# A helical minibinder against an Enterococcus HTH domain protein

The target is a DNA binding helix-turn-helix (HTH) domain-containing protein from Enterococcus, and the sequence used here may be one domain of it. The binding site is a helical surface that mixes nonpolar, polar and charged side chains. A 93-residue minibinder meets it with its second and third helices.

Target sequence: MSCINATEIGGEIMPVDVERLDEIIEQRNTKQRVAELIGVNRSTFYRKLKGEGKGFSVEEAQKITAVVPLSGEEAVQIFFGSKVAKTLQKKHN

Starting binder sequence: SEEALRRAIERELEERYERAVEEAKEELEGFPEEEREEAAEKIILEKMEELFVRSMELQKEGGVTSEAAVIAIIKKLDRLLDSLYERIRDFVN

Modelled complex:
């Protein structure tokens, strides 16, 4: 059984700090070259950097980390930091 | 064989994951309860970094070349990262 009109559940999205990622890519590389090096369609990569779509897989995160480059600390802050902060902050009350 | 290598990598990642969870709990016990939620955010990211980086090292050192083996290892890593976050979050709550 499928959804009536569209699939619309955002519960499995990996929340990425796309603004931070964009800034670091522009400092150390280019979006164009990173997309080429990791083997992702350029327009798809640009949409993900704008926060559109389902974000980045762990595989994509590892490739991006290798080619920009990102430090391990930067990578986990960018790719996993919002998820960690958001859930923990829900319990502040 | 590559299958044996893949299983060895997955086993090492799982062992490191269990150790990371226990280390995180020990580190958090050193904080007052009112500070643990904030401290947990940083500690979770540190342990995620260790696993994320170690997975890349093991794949490189082992010479994993099969696309299927890489995908399997990354799926395992993804599950371990999610579980690490959930277990430490539950410990703090």
């Amino acid at each position: 059984m499928s959804c009536i009109n569209a699939t619309e559940i955002g519960g499995e999205i990996m929340p990425v700090d796309v603004e931070r990622l964009d800034e670091i890519i522009e400092q150390r590389n280019t979006k164009q070259r990173v997309a080429e090096l990791i083997g992702v369609n350029r327009s798809t990569f640009y949409r993900k950097l704008k926060g559109e779509g389902k974000g980045f897989s762990v595989e994509e995160a590892q490739k991006i980390t290798a080619v920009v480059p990102l430090s391990g600390e930067e990578a986990v802050q960018i790719f996993f930091g919002s998820k960690v902060a958001k859930t923990l902050q829900k319990k502040h009350n | 064989s590559e299958e044996a290598l893949r299983r060895a990598i997955e086993r090492e990642l799982e062992e490191r994951y269990e150790r990371a969870v226990e280390e995180a709990k020990e580190e958090l016990e050193g904080f007052p309860e009112e500070e643990r939620e904030e401290a947990a955010e940083k500690i979770i990211l540190e342990k995620m970094e260790e696993l994320f980086v170690r997975s890349m090292e093991l794949q490189k050192e082992g010479g994993v070349t099969s696309e299927a083996a890489v995908i399997a290892i990354i799926k395992k890593l993804d599950r371990l990262l999610d579980s690490l976050y959930e277990r430490i979050r539950d410990f703090v709550n």

All structures and outcomes below are predictions from a structural model and have not been verified by measurement. Each trial makes one swap in the parent sequence, meaning the best design up to that point, and is compared with it.

## Helix 3 opposite target Val58 and Glu59

D78E is expected to improve binding. Binder Asp78 lies against target Val58, and glutamate, one methylene longer, keeps that contact while reaching target Ile4. Elsewhere, binder Met56 gains target Ala66, while binder Asp82 loses its salt bridge to target Lys83. The contacts do not single out a cause for the gain. The swap is carried forward.

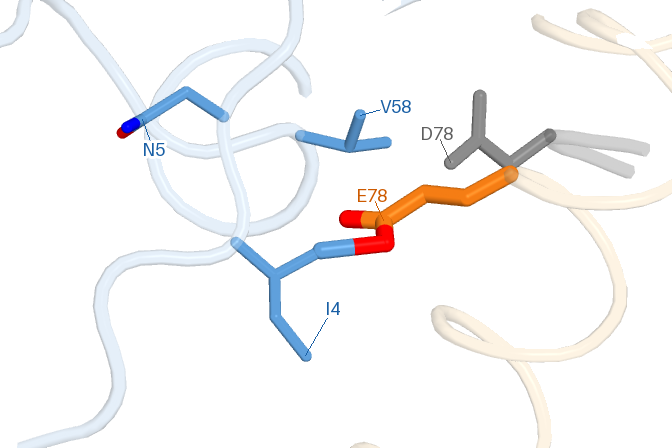
D78E near target Ile4, Asn5 and Val58, with the old side chain in gray, the new one in orange and target residues in blue. Dashes in these pictures mark polar contacts in a single prediction; the text follows the consensus of the predictions, so the two can differ.

In the I71K variant, the binder's predicted hold on the target is stronger. Binder Ile71 has no steady partner, whereas lysine forms a salt bridge with target Glu59. Binder Tyr85 also picks up target Ile9. A positive charge near the acidic target side chain probably suits this spot better than a hydrocarbon does. I71K joins the parent sequence.

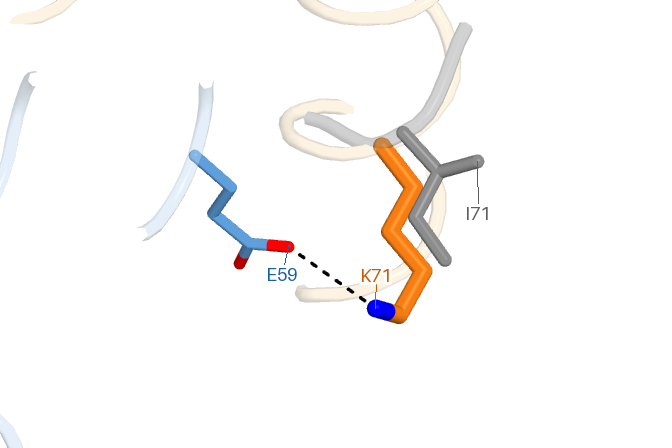
I71K beside target Glu59.

E78M is computed to make the binder bind far worse. Binder Glu78 rests against target Val58 in the parent sequence, but with methionine the complex cannot be modelled reliably. The swap replaces a carboxylate with a flexible, uncharged thioether, and the modest contact at stake does not explain so large a loss. Glu78 stays.

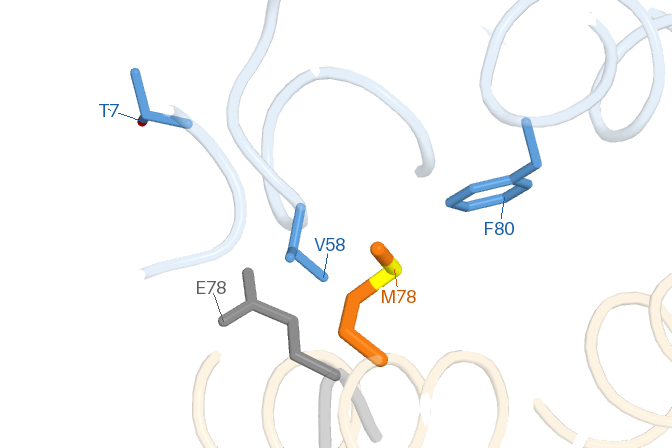
E78M with target Thr7, Val58 and Phe80.

## Helix 2 across the middle of the site

E49R is expected to weaken binding. Binder Glu49 lies along target Gly72, Glu73 and Val76 and forms a hydrogen bond to the backbone of Glu73. Arginine keeps these neighbours but loses the bond, and binder Tyr85 parts from target Ile9. The likely cost is that arginine's side chain cannot replace a carboxylate as a hydrogen bond acceptor. The swap is dropped.

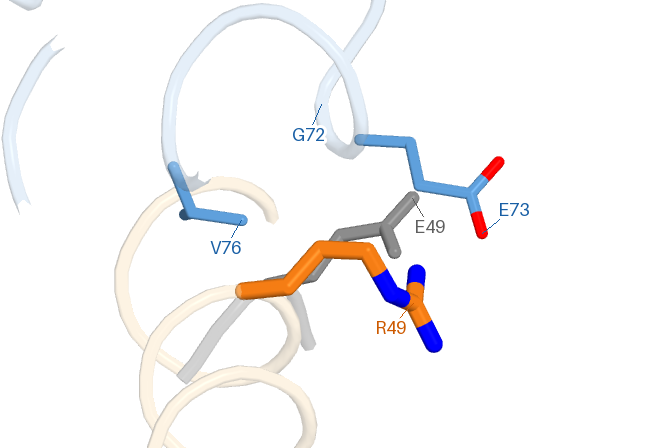
E49R with target Gly72, Glu73 and Val76.

In the L45F variant, the modelled hold on the target is far weaker. Binder Leu45 fits against target Phe80, Gly81 and Val84, while the phenylalanine variant has no dependable placement on the target. Both side chains are hydrophobic, which suggests that the larger, rigid ring is the wrong shape for this close fit. Leu45 is retained.

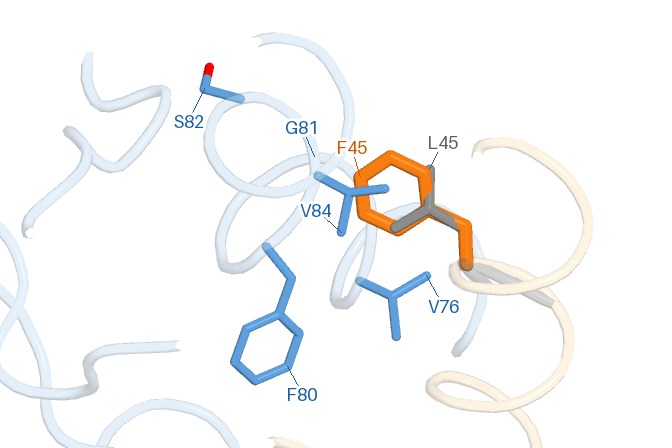
L45F laid onto the earlier design's pose, with target Val76, Phe80, Gly81 and Val84.

M56E makes the binder bind far worse in the prediction. Binder Met56 spans target Gln62, Thr65 and Ala66, whereas glutamate only grazes Gln62 and Ala66. The backbone hydrogen bond between binder Phe52 and target Gln62 also disappears. A carboxylate is costly to remove from water, so it probably cannot settle where the nonpolar methionine does. The swap is not kept.

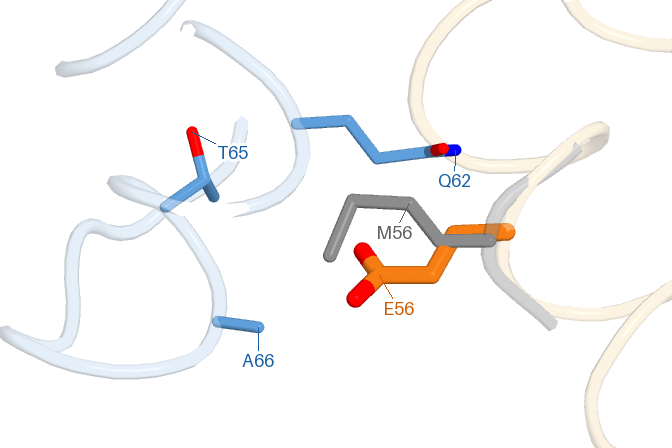
M56E with target Gln62, Thr65 and Ala66.

F52S is expected to weaken binding sharply. Binder Phe52 sits among target Ala61, Gln62, Thr65, Ala75, Val76 and Phe80, with a backbone hydrogen bond to Gln62. With serine, no trustworthy bound arrangement emerges. So small and polar a side chain would presumably leave this largely nonpolar pocket unfilled. Phe52 stays.

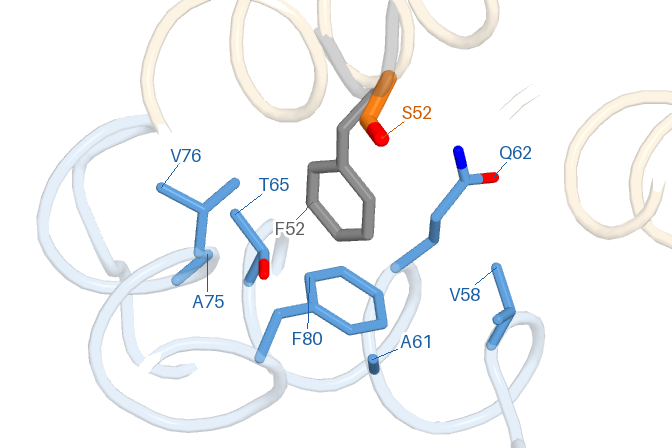
F52S laid onto the earlier design's pose, with target Ala61, Gln62, Thr65 and Phe80.

In the F52I variant, the computed hold on the target is much weaker. Isoleucine preserves the nonpolar character of binder Phe52, yet the binder's position is again uncertain. Together with the serine result, this suggests that the pocket between target Gln62 and Phe80 needs the size and flat shape of the ring as well as its hydrophobicity. The parent sequence is unchanged.

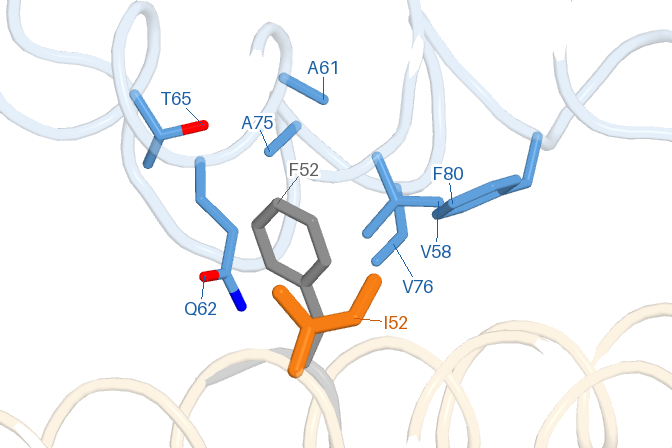
F52I laid onto the earlier design's pose, with target Gln62, Ala75, Val76 and Phe80.

## Along the face of helix 3

Y85L is predicted to make the binder bind better. Binder Tyr85 contacts target Ile9, Gly10, Val84 and Thr87, with a hydrogen bond to Thr87. Leucine gives up that bond and nestles against target Lys83, Val84 and Thr87. Binder Ala40 and Glu41 gain target Leu88, and binder Asp82 regains its salt bridge to target Lys83. In exchange, binder Glu41 and Leu45 lose target Val84 and Gly81, respectively. A compact nonpolar side chain may let both helices seat better on this stretch of the target. The swap is carried forward.

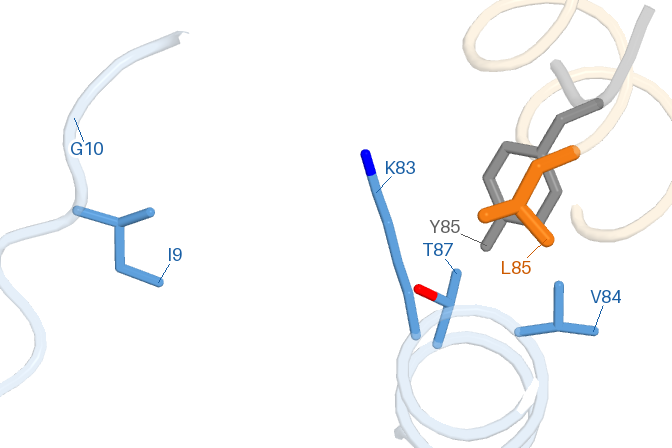
Y85L with target Ile9, Gly10, Lys83, Val84 and Thr87.

L77Y is expected to weaken binding. Binder Leu77 only brushes target Val58 and Gln62. Tyrosine makes fuller contact with Val58, and binder Glu41 recovers target Val84, but the backbone hydrogen bond between binder Phe52 and target Gln62 is lost. The bulkier ring may gain its contact by disturbing the fit around binder Phe52. Leu77 is retained.

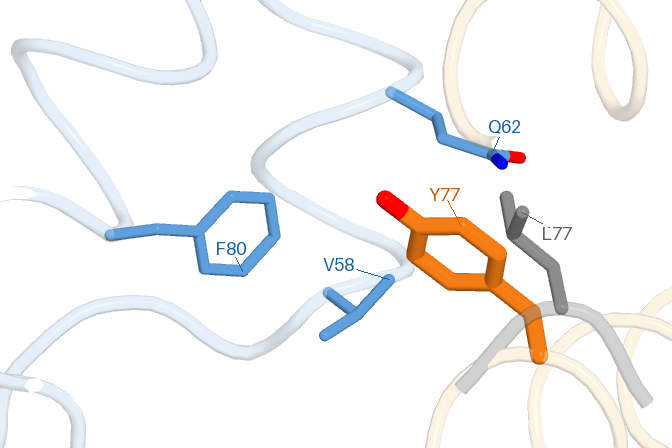
L77Y with target Val58, Gln62 and Phe80.

In the K71R variant, the predicted hold on the target is essentially unchanged. Binder Lys71 forms a salt bridge with target Glu59, while arginine makes no lasting contact. A fixed salt bridge therefore seems dispensable, and the positive charge that both residues bring to the area may be enough. Lys71 stays.

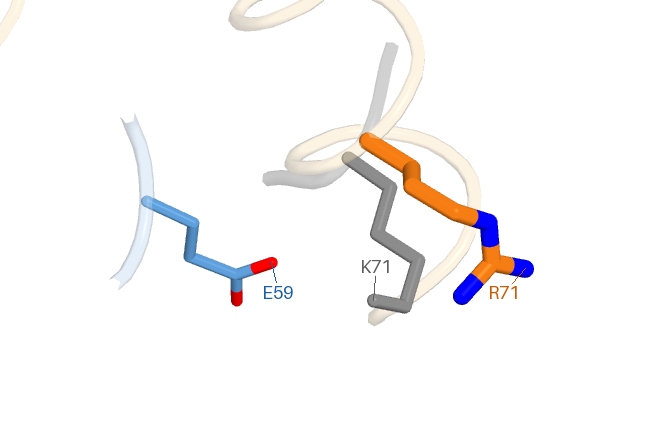
K71R beside target Glu59.

## The flanks of the site, near target Leu88 and Val58

E37V leaves the binder binding about as well as before, according to the model. Binder Glu37, on helix 2, skims target Leu88. Valine makes a firmer nonpolar contact there, and binder Leu45 regains target Gly81. These additions bring no clear benefit, perhaps because the position is peripheral. The swap is not adopted.

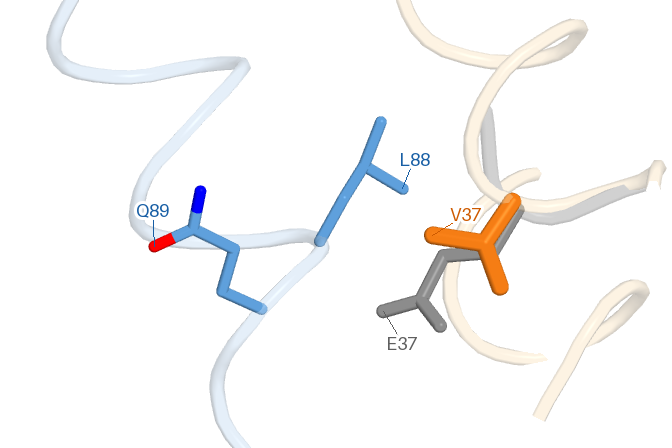
E37V with target Leu88 and Gln89.

L85K is expected to weaken binding greatly. Binder Leu85, on helix 3, lies against target Lys83, Val84 and Thr87, whereas lysine has only a glancing contact with target Gly10. The salt bridge from binder Asp82 to target Lys83 breaks as well. Lost nonpolar packing and a like charge brought near target Lys83 are both plausible causes. Leu85 remains.

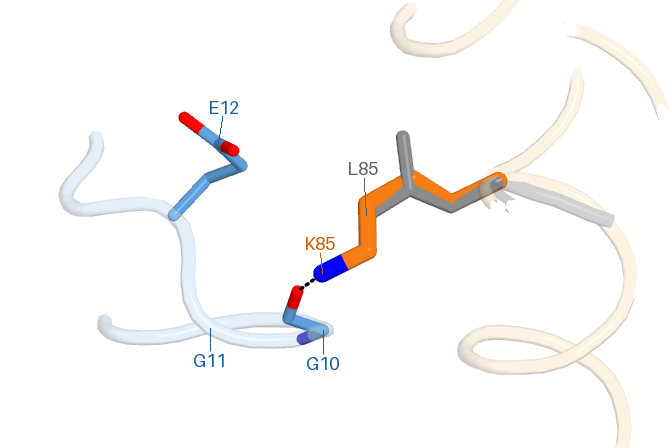
L85K with the old binder laid onto the new pose, near target Gly10, Gly11 and Glu12.

In the E78I variant, the modelled hold on the target is about the same. Isoleucine meets target Val58 from helix 3 as glutamate does, and binder Leu45 picks up target Gly81. A negative charge thus appears unnecessary here. The contacts leave unexplained why glutamate and isoleucine serve while aspartate and methionine fare worse. Glu78 is kept.

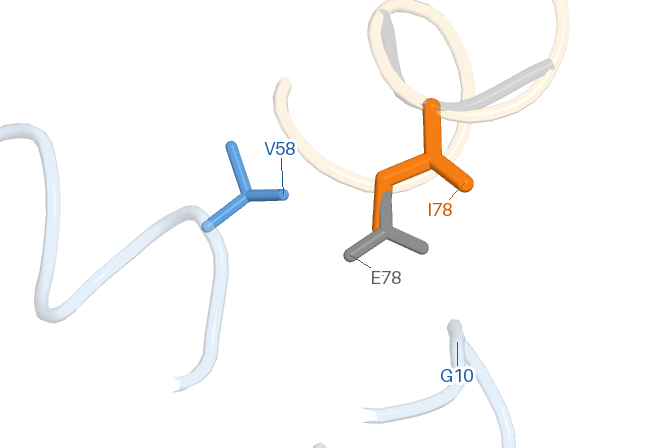
E78I with the old binder laid onto the new pose, near target Gly10 and Val58.

## Helix 2 opposite target Val84 and Gln62

I44V is computed to make little difference to binding. Binder Ile44 touches target Val84 and Leu88. Valine, one carbon smaller, keeps only Val84, but binder Leu85 now reaches target Leu88, which may compensate. The parent sequence keeps Ile44.

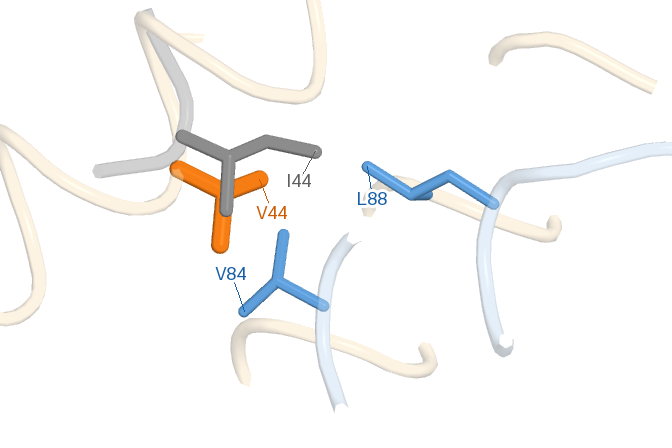
I44V with target Val84 and Leu88.

M56Y is expected to leave binding roughly as it is. Tyrosine preserves the contacts of binder Met56 with target Gln62 and Ala66, though not with Thr65. Set beside the glutamate result, this suggests that the position accepts large, uncharged side chains of different shapes. Met56 stays.

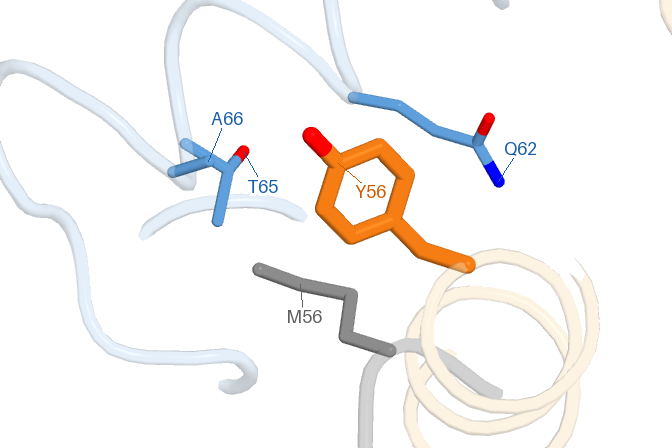
M56Y with target Gln62, Thr65 and Ala66.

## The whole interface

The best design in the series is D78E/I71K/Y85L. It is predicted to bind far better than the starting design, and its interface is modelled with confidence.

Final binder sequence: SEEALRRAIERELEERYERAVEEAKEELEGFPEEEREEAAEKIILEKMEELFVRSMELQKEGGVTSEAAVKAIIKKLERLLDSLLERIRDFVN

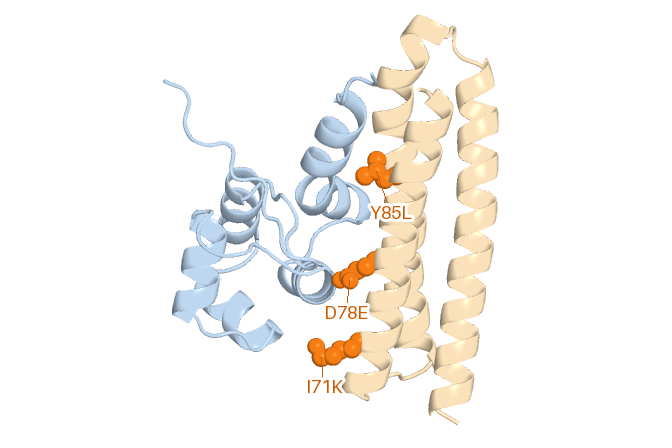
The final complex, with the target in pale blue, the binder in pale orange and the D78E/I71K/Y85L side chains as orange spheres.

The predictions favor a closely fitted nonpolar core on binder helix 2. Phe52 fills the pocket between target Gln62 and Phe80, while binder Leu45 and Met48, the latter not varied, cover target Phe80 and Val84. Beside this core, binder position 56 does best with a large uncharged residue, and position 49 with glutamate that bonds to the backbone of target Glu73.

On helix 3, the predictions favor leucine at 85 against target Val84 and Thr87, lysine or arginine at 71 near target Glu59, and glutamate or isoleucine at 78 against target Val58. Binder positions 37 and 44, on helix 2, tolerate valine without gaining from it.

The predictions argue against removing the binder's ring at 52, adding a ring at 45 or 77, and placing arginine at 49, glutamate at 56, methionine at 78 or lysine at 85. Overall, they favor nonpolar side chains of matching size on the target's nonpolar patches, with charges kept to the borders and placed near a complementary partner.